Biochemist: The target is an Apple domain-containing protein from Mameliella.

Target sequence: MKRFSTLAAAALICFSAPAFAEDAPEKCWQSAVSTILSNDNDNHTGYATCLAACEADEACAAWNFRPHSFDSSMAGHCQLLGDVYKTEASDRAFCGKIAR

Starting minibinder: QNEEFYKNPEYLRETLEWSLDDVLMQVKHAKTERVLKNAQQQLKKIEKMLSILSKMPGEEKNYQKFLSYYEEVKKIYEEVKSQ

Modelled complex:
Amino acid sequence: MKRFSTLAAAALICFSAPAFAEDAPEKCWQSAVSTILSNDNDNHTGYATCLAACEADEACAAWNFRPHSFDSSMAGHCQLLGDVYKTEASDRAFCGKIAR
Amino acid sequence: QNEEFYKNPEYLRETLEWSLDDVLMQVKHAKTERVLKNAQQQLKKIEKMLSILSKMPGEEKNYQKFLSYYEEVKKIYEEVKSQ
């Protein structure tokens, strides 16, 4: 019985990776067919609060966040969507869908 | 609204473009009063951005372009709201 290999515990810590689904979202922008629920240019300085706003809203299926292009520490653009018909890669924005 | 950024015409034009695109899609497909209310709020912010752009030297062509687009979007908004 080998007790000298505690490195396995470190690997198991890395194995917590399944929670990584909450890591930085894909850089993208999503288009809706029928439902842009809201545009909010005033209350979000990062994607996390935009995502949280979508999670709190039962009608929200997806979210887009574009940081302010001039100064990313200022409020950016949070858009909440009721549906998504296409997703496109973006070098400036983040997007995601809500699994319910 | 980030009014300090609207001193930069490049930022103002970028924000006008995607704000108008977003509102156009909202109003073309609006099915609820919630969506129409948010669209109205965005149109008011767009009006403020247009007012700022109208006063910037060298931006007259861009102002006329965005004003025309705004008028198109506002017309659709009013048609949908009246239903």

Structural biologist: None of these binders has been made or tested; all structures and binding effects are predictions.

Biochemist: The first round is Q26E, in the binder's second helix. Q26 rests against target I36 and hydrogen-bonds to its backbone and to target N39. Is it worth making?

Structural biologist: Not for binding, which is expected to stay about the same. E26 keeps the N39 bond but loses I36, and the binder shifts. New hydrogen bonds to target D42 and H68 may compensate. The start remains the running best.

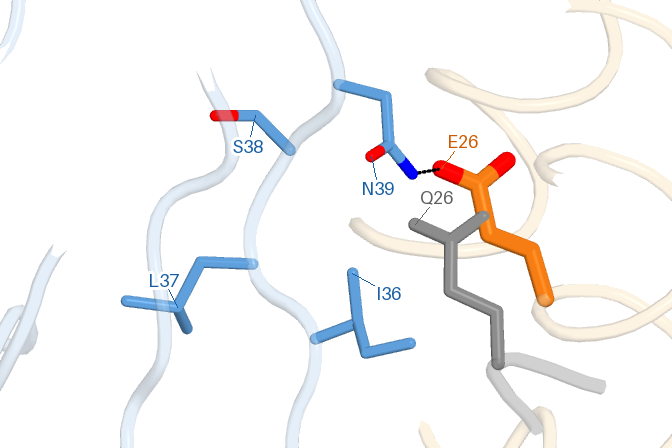
Q26E near target I36 and N39, with the old side chain gray, the new one orange and target residues blue. Only one of the repeated predictions is pictured each time, with dashes for its possible hydrogen bonds; a bond that most other predictions lack is treated as absent in the text.

Biochemist: Next door, binder M25 only grazes target A32, V33 and I36. Is binding worse or better with M25E?

Structural biologist: Far better, in the prediction, so it enters the running best. E25 just brushes I36, while binder R34 gains contact with target L37. The contacts hardly explain so large a gain; perhaps glutamate suits an exposed edge better than oily methionine.

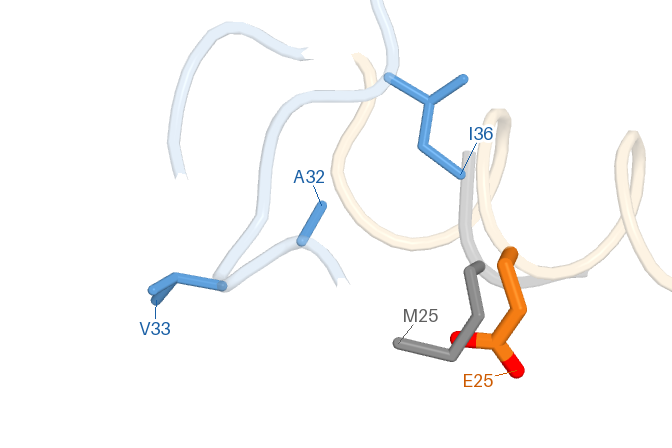
M25E beside target A32, V33 and I36.

Biochemist: Binder Q26 still bridges target I36 and N39. Is binding gained or reduced with Q26H?

Structural biologist: Predicted binding is sharply reduced. In a shifted pose, H26 touches I36 but trades both original hydrogen bonds for one to the backbone of target A32. The ring probably cannot reproduce glutamine's bridge.

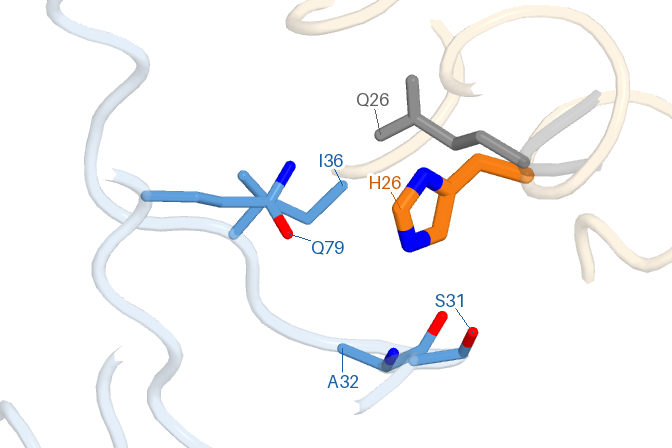
Q26H near target A32 and I36, with the old binder laid onto the new pose.

Biochemist: In the third helix, binder R34 leans on target L37 and forms a salt bridge with target D57. Is R34M worthwhile?

Structural biologist: Probably not; binding is predicted to fall steeply. No reliable arrangement of the complex emerges. Methionine is uncharged, so losing the salt bridge is a plausible cause.

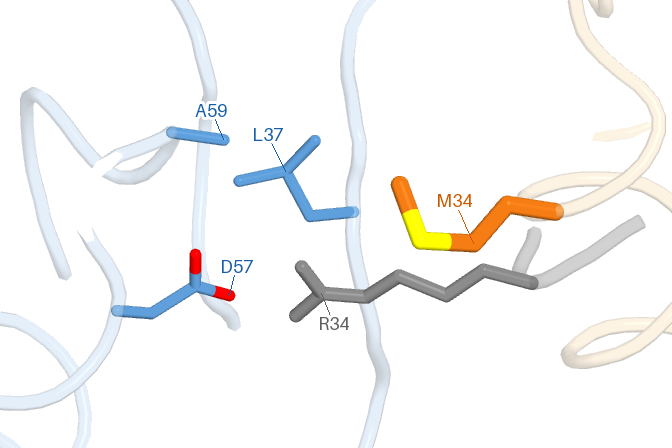
R34M with target L37, D57 and A59.

Biochemist: One turn along, binder N38 touches target S38 and hydrogen-bonds to the backbone of target N39. Worse or better with N38H?

Structural biologist: Much worse, as modelled. H38 keeps both contacts, but binder Q26 loses its bond to N39, and binder Q42 its packing there. The bulkier ring may disturb its neighbours.

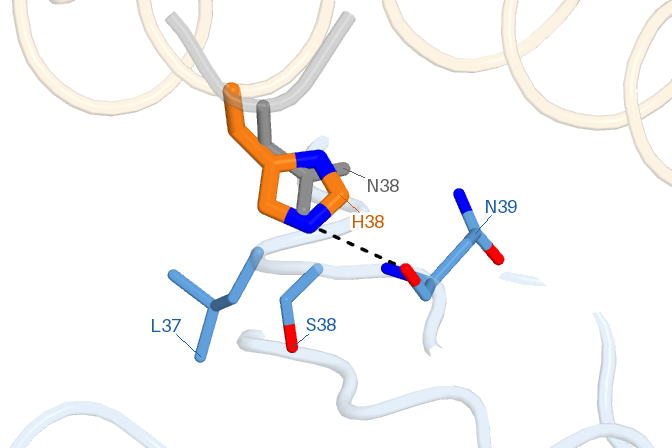
N38H beside target S38 and N39.

Biochemist: Binder E14, in the second helix, hydrogen-bonds to target S69. Does E14N gain or reduce binding?

Structural biologist: It reduces predicted binding. N14 makes no lasting contact with the target, probably because it is too short.

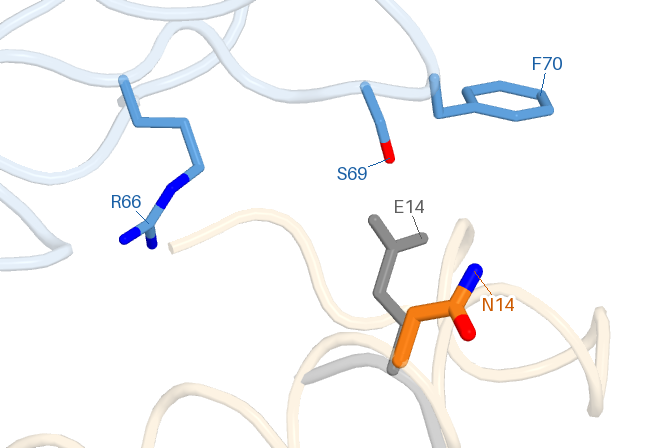
E14N with target R66, S69 and F70.

Biochemist: Back to binder R34, which meets target L37 and D57. Would R34H pay off?

Structural biologist: Probably not; a large loss is predicted, and the binder's placement is uncertain. Histidine is shorter and mostly neutral, so like methionine it presumably cannot replace the salt bridge.

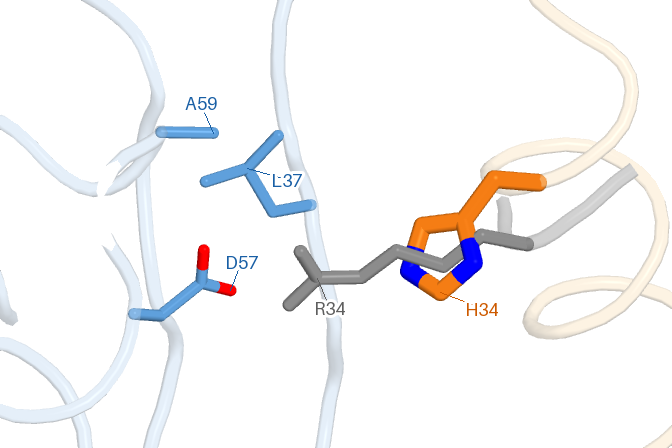
R34H near target L37 and D57.

Biochemist: Binder Q42, in the third helix, lies against target N39 and hydrogen-bonds to its backbone. Is Q42N worse or better?

Structural biologist: Better, by prediction, and it joins M25E in the running best. N42 keeps the backbone bond without the packing. A shorter amide may make that bond with less flexibility to give up.

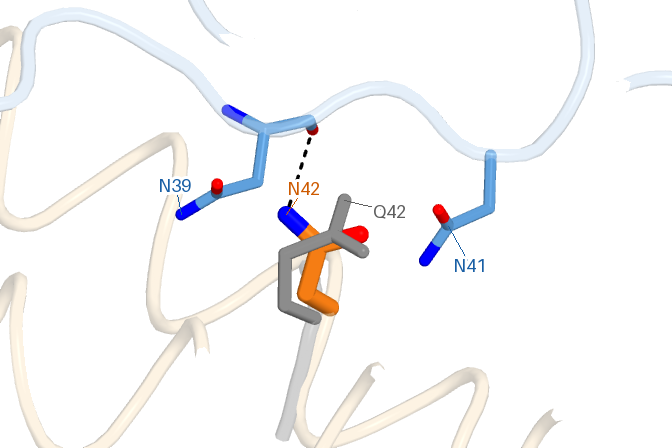
Q42N beside target N39 and N41.

Biochemist: On this background, binder Q26 still bonds to target I36 and N39. Is binding gained or reduced with Q26H now?

Structural biologist: Again greatly reduced in the prediction, this time with no dependable pose. That fits the idea that histidine has the wrong geometry here.

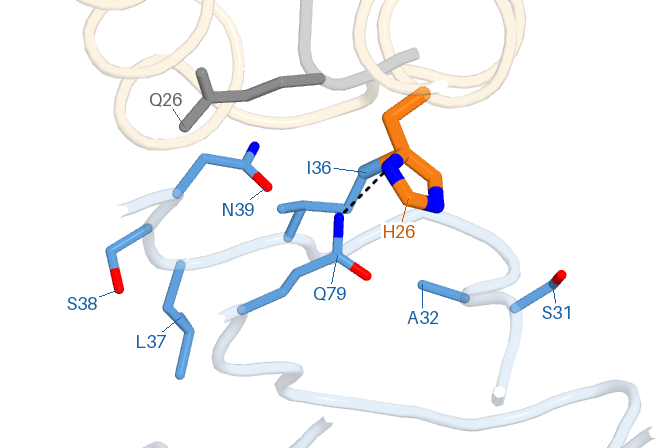
Q26H with target A32, I36 and N39.

Biochemist: Binder N38 still meets target S38 and the backbone of N39. Is N38I worth a try?

Structural biologist: Probably not; computed binding drops heavily, and the binder cannot be placed with confidence. Isoleucine's side chain cannot hydrogen-bond, which may leave the target backbone without a partner.

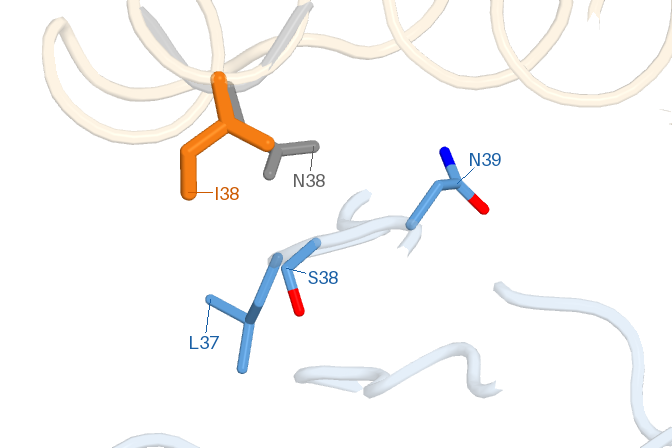
N38I near target S38 and N39, with the variant laid onto the earlier design's pose.

Biochemist: Leucine branches farther from the backbone. Facing the same target S38 and N39, is N38L worse or better than the running best?

Structural biologist: Far worse, the prediction says, with no trustworthy pose. Moving the branch presumably does nothing to replace the amide's hydrogen bond.

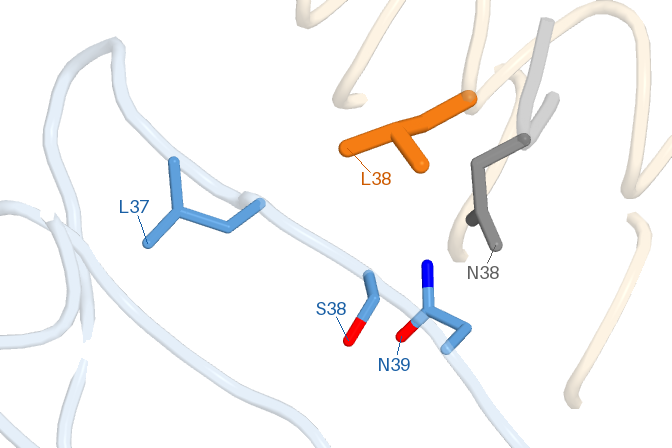
N38L beside target L37, S38 and N39.

Biochemist: Valine is smaller. In asparagine's place against target S38 and N39, does N38V gain or reduce binding?

Structural biologist: A severe reduction is expected, and the binding geometry is again unresolved. Bulk alone seems not to be the trouble; the site probably needs polarity too.

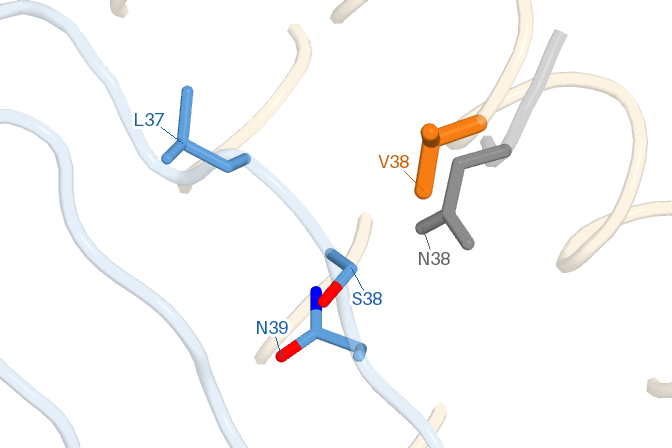
N38V with target L37, S38 and N39.

Biochemist: Binder Q26 packs against target I36 besides making its hydrogen bonds. Is Q26M worth it?

Structural biologist: Probably not; binding is predicted to be much weaker. M26 keeps the packing but neither bond, and binder N42 loses its bond to target N39. Packing alone appears insufficient.

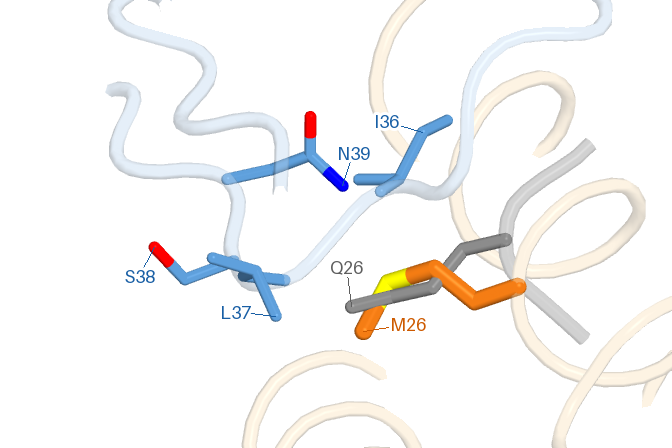
Q26M near target I36 and N39.

Biochemist: In the second helix, binder D22 touches target N39 and H77, hydrogen-bonding to the latter. Worse or better with D22G?

Structural biologist: Better, as computed, and the running best takes it on. The backbone of G22 bonds to N39, binder E14 adds bonds to target H68 and the S69 backbone, and binder Y6 reaches target M74. Removing the side chain may let the helix settle closer.

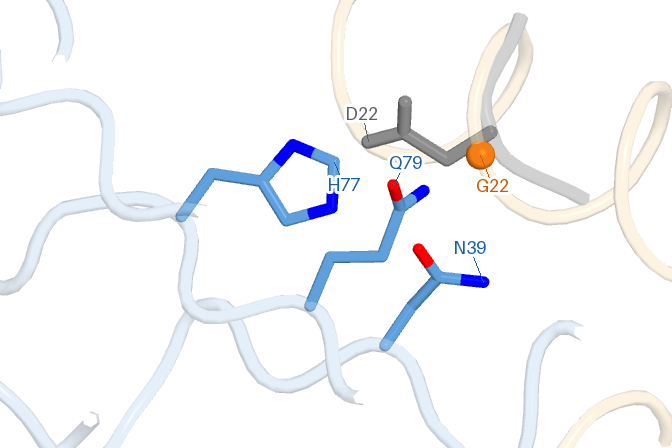
D22G beside target N39, H77 and Q79.

Biochemist: Binder E14 now lies against target H68, S69 and F70, bonding to the first two. Is binding gained or reduced with E14N here?

Structural biologist: Strongly reduced, in the prediction. N14 retains only a bond to S69, and binder N2 and Y6 lose target M74. Glutamate's reach, and perhaps its charge, seems to secure this target loop.

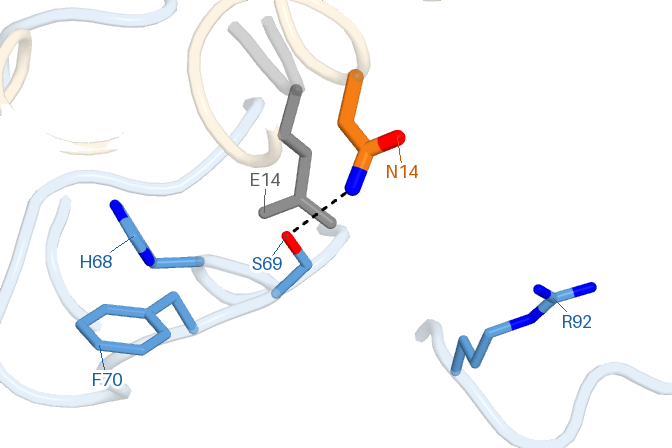
E14N with target H68, S69 and F70.

Biochemist: Binder Q26 continues to link target I36 and N39. Is Q26R a change worth making?

Structural biologist: Probably not; a steep fall in binding is predicted, with no credible pose to inspect. Arginine may be too long for that space.

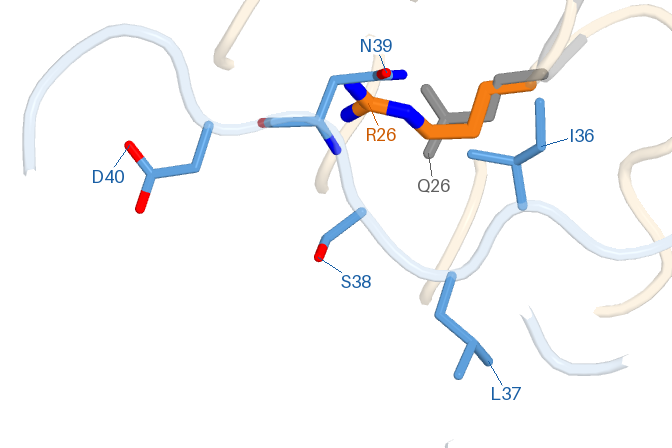
Q26R near target I36, N39 and D40, with the variant laid onto the earlier design's pose.

Biochemist: Which design comes out best overall?

Structural biologist: The one carrying D22G+M25E+Q42N, predicted to bind far better than the start, with a confidently modelled interface.

Final sequence: QNEEFYKNPEYLRETLEWSLDGVLEQVKHAKTERVLKNAQQNLKKIEKMLSILSKMPGEEKNYQKFLSYYEEVKKIYEEVKSQ

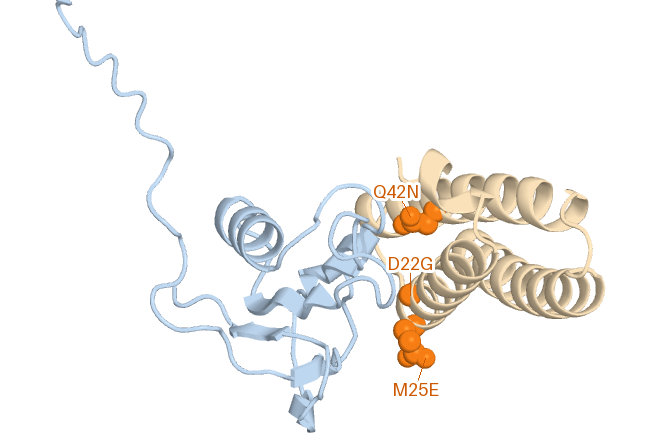
The final complex, with the target pale blue, the binder pale orange and side chains that differ from the start as orange spheres.

Biochemist: So what does this target want from a binder?

Structural biologist: The predictions favor closely fitted polar groups along target I36 to N39: glutamine at binder position 26, asparagine at 38 and 42, and glycine rather than aspartate at 22, all bonding to N39. They also favor arginine at 34 for target D57, glutamate at 14 for target H68 and S69, and glutamate over methionine at 25.

In the modelled complex, binder F5, Y6, Y11 and W18 cover the target stretch from R66 to H77, and binder K45 pairs with target D42, though no round varies them.

The predictions argue against shortening binder E14, removing the charge at 34, putting histidine or hydrophobic side chains at 26 or 38, and placing arginine at 26.